Client: My target is a bacterial DUF4926 domain-containing protein, possibly just one domain of it: MKLLDVVALTEDLPESGLHRGQVGTIVEAYEPGVFEVEFSDLTGKAYAIETLNASQLMTLYHQPIGEKTLLV

The starting design is an antibody Fv: VH: QVQLQQSGDDLVKPGASVKLSCKASGYTFTRNRMDWIKQRPGQGLEWIGRILTASGRTYYNEIFKGKATLTVDISSSTAYIQLSSLSSEDSAVYFCARQEPGRTYYDYWGQGTSVTVSS VL: DIQMTQSPASLSASVGETVTITCRTSGDIGSSLAWYQQKQGKSPQLLVYNINNLADGVPSRFSGSGSVTQYTLKISSLQPEDFGNYYCQHNFRTQATFGGGTKVEIK

This is the structural model for those sequences.
Amino acid sequence: MKLLDVVALTEDLPESGLHRGQVGTIVEAYEPGVFEVEFSDLTGKAYAIETLNASQLMTLYHQPIGEKTLLV
Amino acid sequence: QVQLQQSGDDLVKPGASVKLSCKASGYTFTRNRMDWIKQRPGQGLEWIGRILTASGRTYYNEIFKGKATLTVDISSSTAYIQLSSLSSEDSAVYFCARQEPGRTYYDYWGQGTSVTVSS
Amino acid sequence: DIQMTQSPASLSASVGETVTITCRTSGDIGSSLAWYQQKQGKSPQLLVYNINNLADGVPSRFSGSGSVTQYTLKISSLQPEDFGNYYCQHNFRTQATFGGGTKVEIK
Repeated sequence: MKLLDVVALTEDLPESGLHRGQVGTIVEAYEPGVFEVEFSDLTGKAYAIETLNASQLMTLYHQPIGEKTLLV
Repeated sequence: QVQLQQSGDDLVKPGASVKLSCKASGYTFTRNRMDWIKQRPGQGLEWIGRILTASGRTYYNEIFKGKATLTVDISSSTAYIQLSSLSSEDSAVYFCARQEPGRTYYDYWGQGTSVTVSS
Repeated sequence: DIQMTQSPASLSASVGETVTITCRTSGDIGSSLAWYQQKQGKSPQLLVYNINNLADGVPSRFSGSGSVTQYTLKISSLQPEDFGNYYCQHNFRTQATFGGGTKVEIK
């Protein structure tokens, strides 16, 4: 899981009004397993940014994964 | 020790632009957020926006879009705010404030820069 | 967008009195509420974060409480150095918001 990865929430974030399954992009990486995740609507407008742990995120794949490219 | 050292006070004419600086020291600049806050004389605090200092991504209070532009220079650990098309309503003290990742509050503030827009 | 209404706008009190400042929100903001003190001509300083946690070096006469839409800063046994302005603040999503402020004056 690294900068610019596309990720989904694995849990609700009630205080932010975000839900499990919402999709974001990692926009900064701070320390191992700690990220800034930007959540944008379909027009590209950011509606939330959250500091999240890797355990709260699932990496999304938008193309077939080859053996050499699978690193999680 | 964390320090946020802001640029000196400024007297400017209506319609001009000004660029204020906030130099950070004592912490990892690119691993934190920087927010800017406005305070008019005798008035409360008003949030302008936030910049993520590694990527340069910005988030603005809607009322400051078109007025304020936040930028950073990573090599000098300095954050900037540019204010355009100045009017008397822009006369204020402008603060920079640090927000650590995962936190929602400001633990360190700059000393403030006073901008006075005169006729 | 979350609106914040801080009250009172000003108050006067004697040294030794207990004062209470209230911040009301237009919706549930969870636990992300902070309080700041600002003395004349100075930068704001963090007093309380996450509703009820005192920042380092803040005297125990300050306390925060509240939940959902109503939050309170209490100053017990007011001291001369406590006069100034007080602000609540929260973050929601990409935005931060401050309350309108409370000026505390010593009688």

How does it sit on the target?

Consultant: None of these antibodies has been made or assayed, so structures and binding effects alike are predictions. Numbering runs sequentially along each chain. I label antibody residues heavy or light; all others are the target's.

The heavy chain covers strands rich in glutamate. Heavy Arg33 forms a salt bridge with Glu36, heavy Arg57 and heavy Tyr59 meet Glu38, and heavy Arg31 and heavy Pro101 rest against Tyr30. The light chain reaches Ala48 and the loop from Glu15 to Gly17.

Client: Good or bad for binding: heavy R57F?

Consultant: Good, by prediction, and it becomes the running best. This CDR-H2 position gives up its salt bridge with Glu38, while the new ring keeps Val27 and reaches Leu4. Its neighbours add hydrogen bonds to Val27 and Glu28. Covering this hydrophobic patch seems worth more than the charge pair.

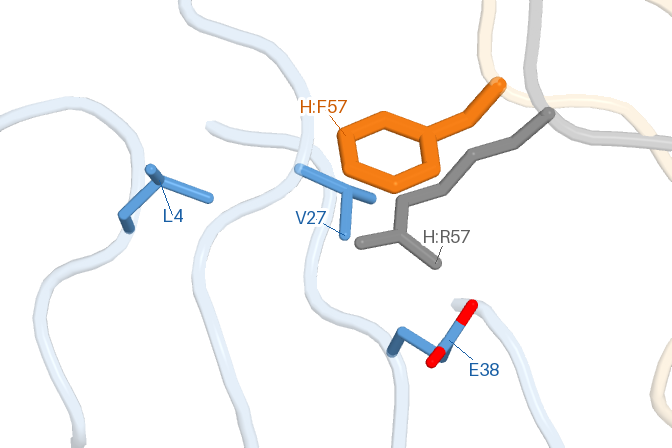
Heavy R57F with the old side chain in gray, the new one in orange, and target Leu4, Val27 and Glu38 in blue. Dashes in these pictures mark polar contacts in a single prediction; the text goes by what most predictions agree on, which may be fewer bonds.

Client: Assess whether heavy Y59I damages binding.

Consultant: It does; predicted binding suffers badly. The CDR-H2 tyrosine hydrogen-bonds to Glu38 and lies against Ile49. Isoleucine gives no reliable model of the complex, so I can only infer that the ring's reach or its hydroxyl is missed.

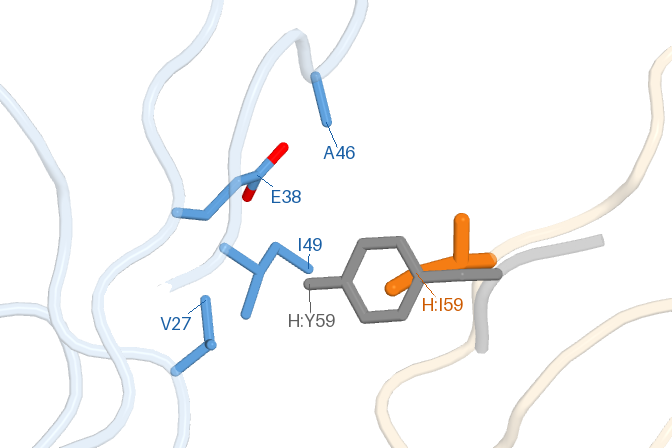
Heavy Y59I beside target Val27, Glu38, Ala46 and Ile49.

Client: Frankly, is heavy P101A bad news?

Consultant: Yes, modelled binding suffers. Alanine in CDR-H3 still touches Tyr30, as proline does, but light Arg93 loses contact with Ser16 and Ala48, even as heavy Arg31 gains a salt bridge with Glu31. Proline's rigid ring may hold the loop in a useful shape.

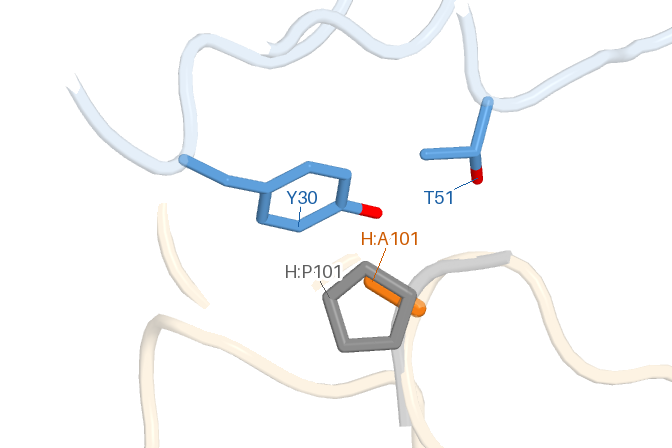
Heavy P101A with target Tyr30 and Thr51.

Client: Should heavy P101R be avoided?

Consultant: Yes, computed binding drops. Arginine keeps the Tyr30 contact and adds a salt bridge with Glu31, so the contacts don't explain the loss. As with alanine, giving up proline's backbone constraint is a plausible cost.

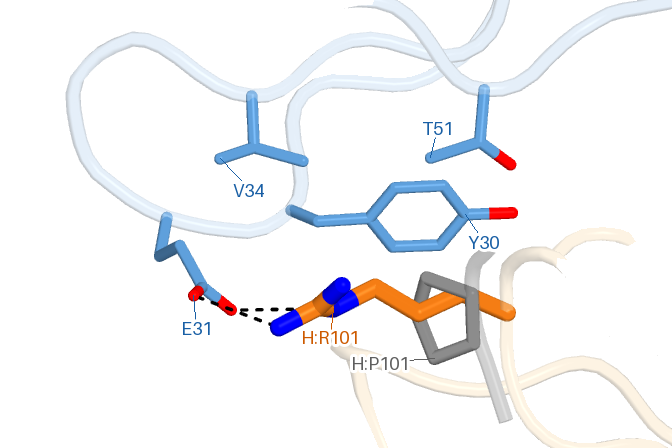
Heavy P101R among target Tyr30, Glu31, Val34 and Thr51.

Client: What's the verdict on heavy Y59E?

Consultant: Unfavourable, with much weaker predicted binding. No trustworthy placement of the antibody emerges. Glutamate removes the ring that lies against Ile49, and would presumably put a negative charge where Glu38 has a hydrogen-bond partner.

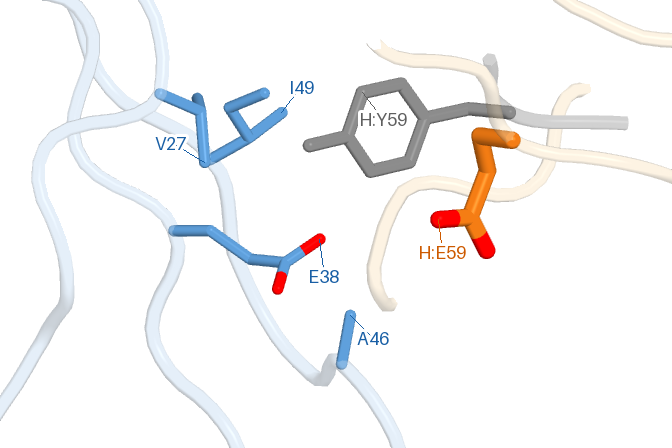
Heavy Y59E near target Val27, Glu38, Ala46 and Ile49.

Client: Is heavy Y59L good or bad for binding?

Consultant: Bad, by a large predicted margin. Again the model cannot settle on a complex. Leucine is hydrophobic but cannot hydrogen-bond to Glu38 through its side chain. Together, these replacements suggest that neither greasiness nor polarity alone stands in for tyrosine.

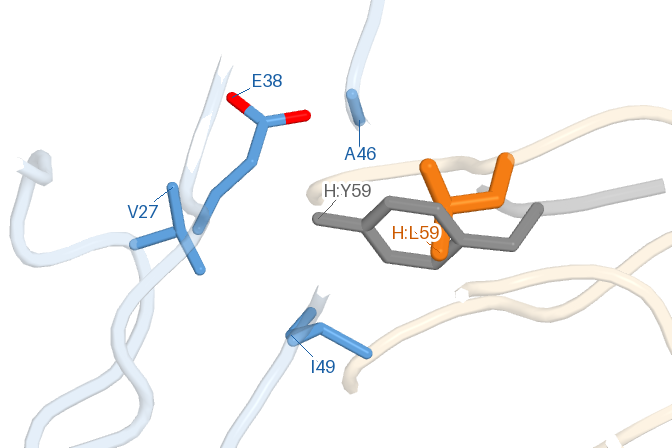
Heavy Y59L alongside target Val27, Glu38, Ala46 and Ile49.

Client: Does heavy R31K damage binding?

Consultant: It doesn't; predicted binding improves, and it joins heavy R57F in the running best. Arginine in CDR-H1 touches Tyr30 and Glu31 and hydrogen-bonds to the Tyr30 backbone. Lysine still touches both, but trades that bond for a salt bridge with Glu31. Its shorter side chain may place the charge better. Light Thr94 also gains contact with Tyr47.

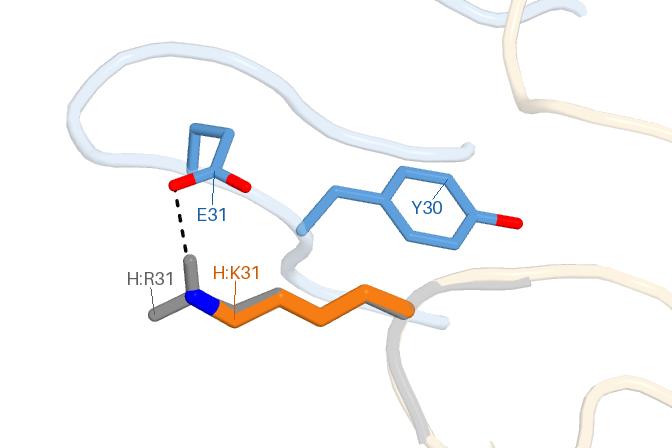
Heavy R31K with target Tyr30 and Glu31.

Client: This step pairs heavy T53G with heavy A54V. Is that bad news?

Consultant: Yes, binding is expected to suffer. Both original CDR-H2 residues hydrogen-bond to Glu28 through their backbones. Valine keeps its bond, but glycine only grazes Glu28, and heavy Phe57 loses Leu4. Added flexibility or added bulk could shift the loop; this step cannot separate them.

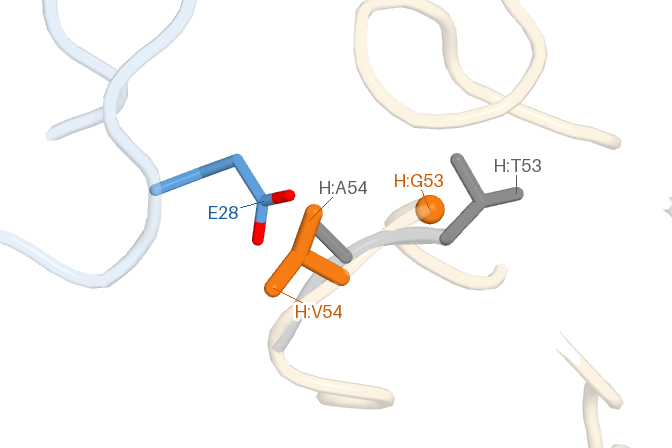
Heavy T53G and A54V beside target Glu28.

Client: With heavy Lys31 now in place, should heavy P101R be avoided?

Consultant: Yes, predicted binding drops steeply. Arginine again keeps Tyr30 and pairs with Glu31, but heavy Leu52 loses Glu36, light Arg93 loses Ala48 and light Thr94 loses Tyr47. Beyond the loss of proline, a second positive charge may offer little when heavy Lys31 already serves Glu31.

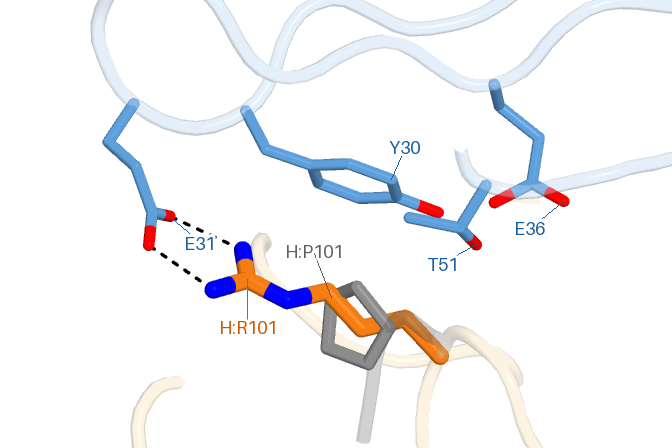
Heavy P101R among target Tyr30, Glu31, Glu36 and Thr51.

Client: What's the verdict on heavy G102K together with light R93N?

Consultant: Unfavourable, with far weaker modelled binding. Lysine in CDR-H3 retains glycine's backbone hydrogen bond to Thr51 and adds packing there. Asparagine in CDR-L3 bonds to the Tyr47 backbone, giving up arginine's bonds to the Ser16 and Gly17 backbone. Releasing that loop could be costly, though neither substitution can be blamed alone.

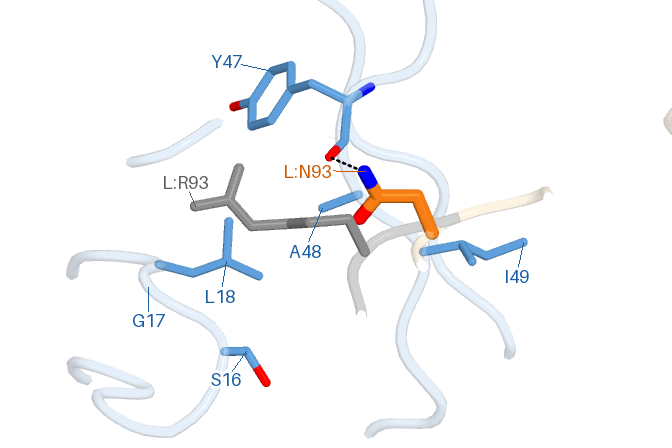
Light R93N with target Ser16, Gly17, Tyr47, Ala48 and their neighbours.

Client: Good or bad for binding: light S31T?

Consultant: Neither; predicted binding is about the same, so the running best keeps serine. Both residues hydrogen-bond to Glu15 from CDR-L1, and threonine's extra methyl group finds no new partner.

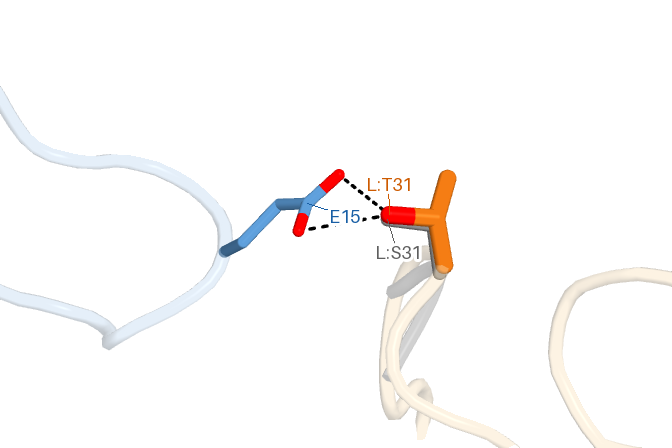
Light S31T next to target Glu15.

Client: Assess whether heavy R33S damages binding.

Consultant: It does; computed binding suffers greatly. The CDR-H1 arginine forms a salt bridge with Glu36 and a hydrogen bond with Thr51, whereas serine makes no lasting contact. The bridge from heavy Lys31 to Glu31 goes too. This acidic surface appears to need arginine's length and charge.

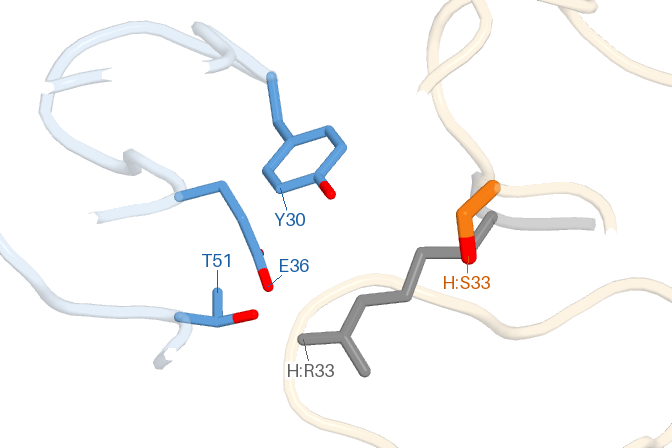
Heavy R33S near target Tyr30, Glu36 and Thr51.

Client: Plainly, is light T94I bad news?

Consultant: No, good news: predicted binding rises, and the substitution enters the running best. Threonine in CDR-L3 lies against Ala46, Tyr47 and Ala48. Isoleucine keeps these and extends to Ile49, while heavy Pro101 picks up Thr51. A larger nonpolar side chain probably suits this hydrophobic stretch better than a hydroxyl.

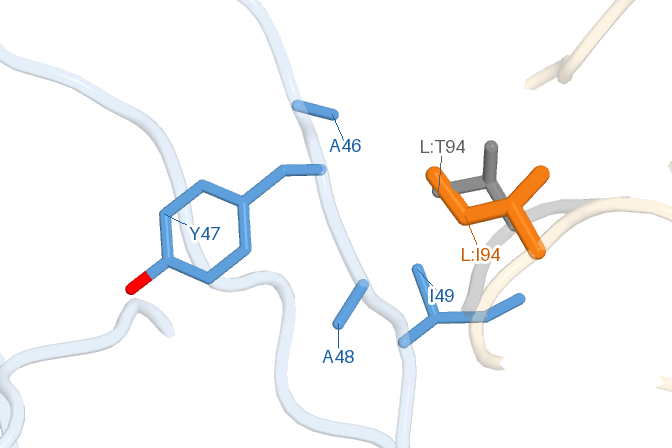
Light T94I along target Ala46, Tyr47, Ala48 and Ile49.

Client: Should light I94Q be avoided?

Consultant: Yes, expected binding falls sharply. Glutamine holds on to Ile49 but loses Ala46, Tyr47 and Ala48. It has the length, yet a flexible chain with a polar tip seems a poor match for this surface.

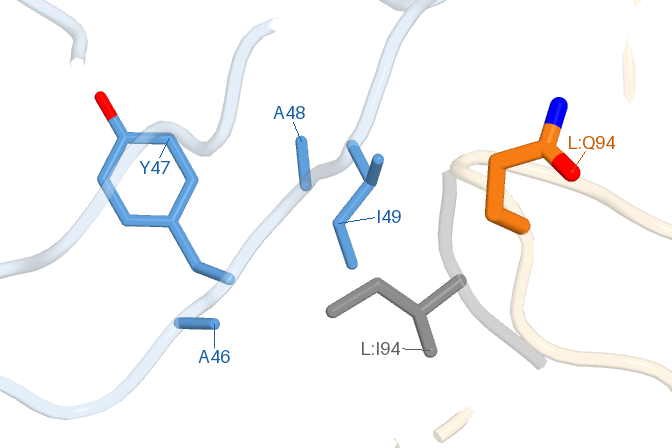
Light I94Q beside target Ala46, Tyr47, Ala48 and Ile49.

Client: What's the verdict on light R93Y?

Consultant: Unfavourable, with much weaker predicted binding. Tyrosine preserves the packing against Tyr47 and Ala48 but loses the hydrogen bonds to the Ser16 and Gly17 backbone, and light Phe92 parts from Ser16. Asparagine loses the same bonds, which suggests that arginine matters for reaching this loop with several hydrogen-bond donors.

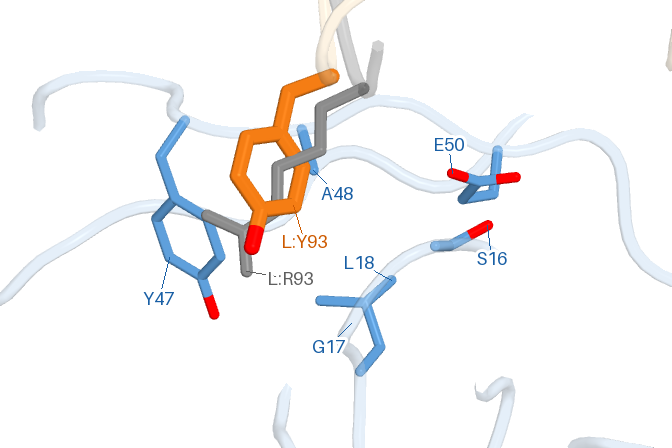
Light R93Y among target Ser16, Gly17, Leu18, Tyr47, Ala48 and Glu50.

Client: Is light I94A good or bad for binding?

Consultant: Bad, in the prediction. Of isoleucine's contacts from Ala46 to Ile49, alanine keeps only Ala48. Being nonpolar is apparently not enough without the bulk to span the patch.

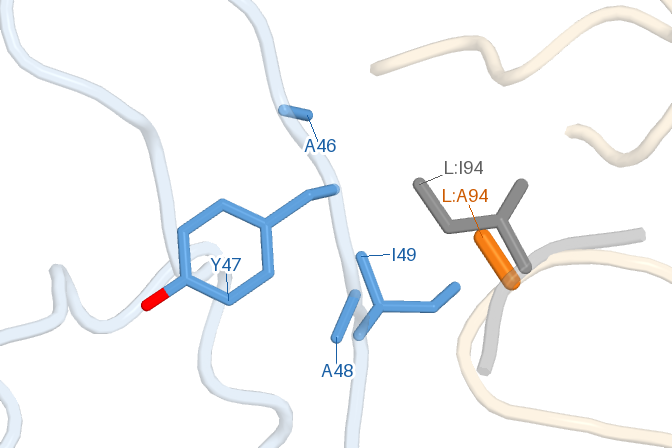
Light I94A with target Ala46, Tyr47, Ala48 and Ile49.

Client: Assess whether heavy A54G combined with light G30R damages binding.

Consultant: It doesn't; modelled binding improves, and both enter the running best. In CDR-L1, glycine hardly reaches Glu15, whereas arginine lies against it and hydrogen-bonds to the Pro14 backbone. Heavy Gly54 keeps its backbone bond to Glu28 but loses alanine's packing, and its neighbours shed some Glu28 contacts too. The new light-chain grip may outweigh those losses, but neither substitution is seen alone.

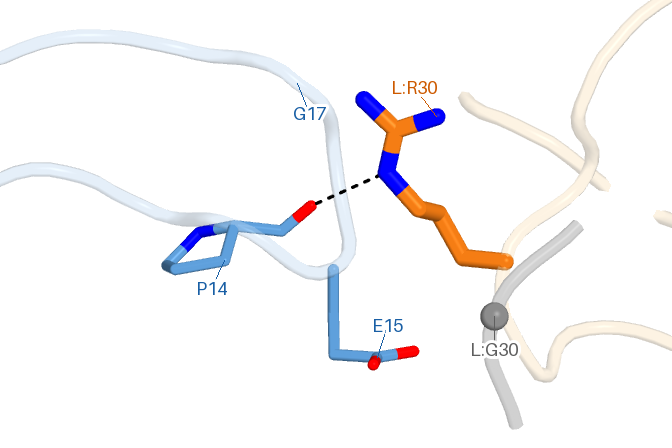
Light G30R near target Pro14, Glu15 and Gly17.

Client: Which design is best overall?

Consultant: The one carrying heavy R31K, A54G and R57F with light G30R and T94I. It is predicted to bind far better than the start, with a confidently modelled interface: VH: QVQLQQSGDDLVKPGASVKLSCKASGYTFTKNRMDWIKQRPGQGLEWIGRILTGSGFTYYNEIFKGKATLTVDISSSTAYIQLSSLSSEDSAVYFCARQEPGRTYYDYWGQGTSVTVSS VL: DIQMTQSPASLSASVGETVTITCRTSGDIRSSLAWYQQKQGKSPQLLVYNINNLADGVPSRFSGSGSVTQYTLKISSLQPEDFGNYYCQHNFRIQATFGGGTKVEIK

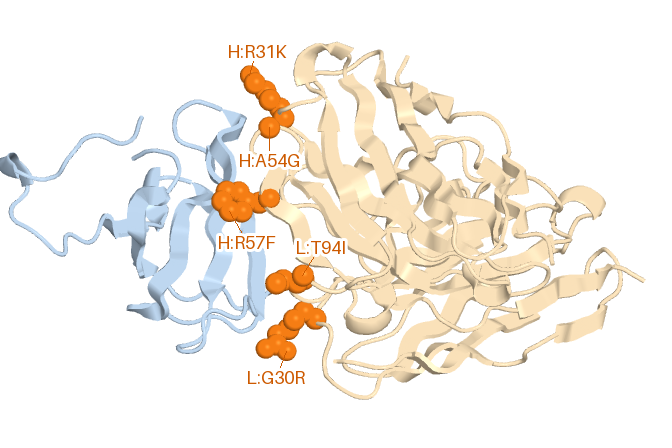
The whole final complex, with the target pale blue, the antibody pale orange and side chains that differ from the start as orange spheres.

Client: So what does this target want from a binder?

Consultant: The predictions favour positive charge facing its glutamates: heavy Arg33 at Glu36, and heavy Lys31 by Tyr30 and Glu31, although the lysine's salt bridge is absent from the final model. They favour sizeable hydrophobic side chains on the nonpolar patches, with heavy Phe57 on Leu4 and Val27 and light Ile94 along Ala46 to Ile49. Heavy Tyr59 supplies both a ring and a hydrogen bond to Glu38. The loop from Pro14 to Gly17 suits hydrogen-bond donors: light Arg93, a small hydroxyl residue at light 31, and possibly light Arg30.

They argue against aliphatic or acidic replacements for heavy Tyr59, shortening heavy Arg33, surrendering light Arg93's hold on the loop, and small or polar residues at light 94. They also favour keeping heavy Pro101, where even a new salt bridge comes with weaker predicted binding.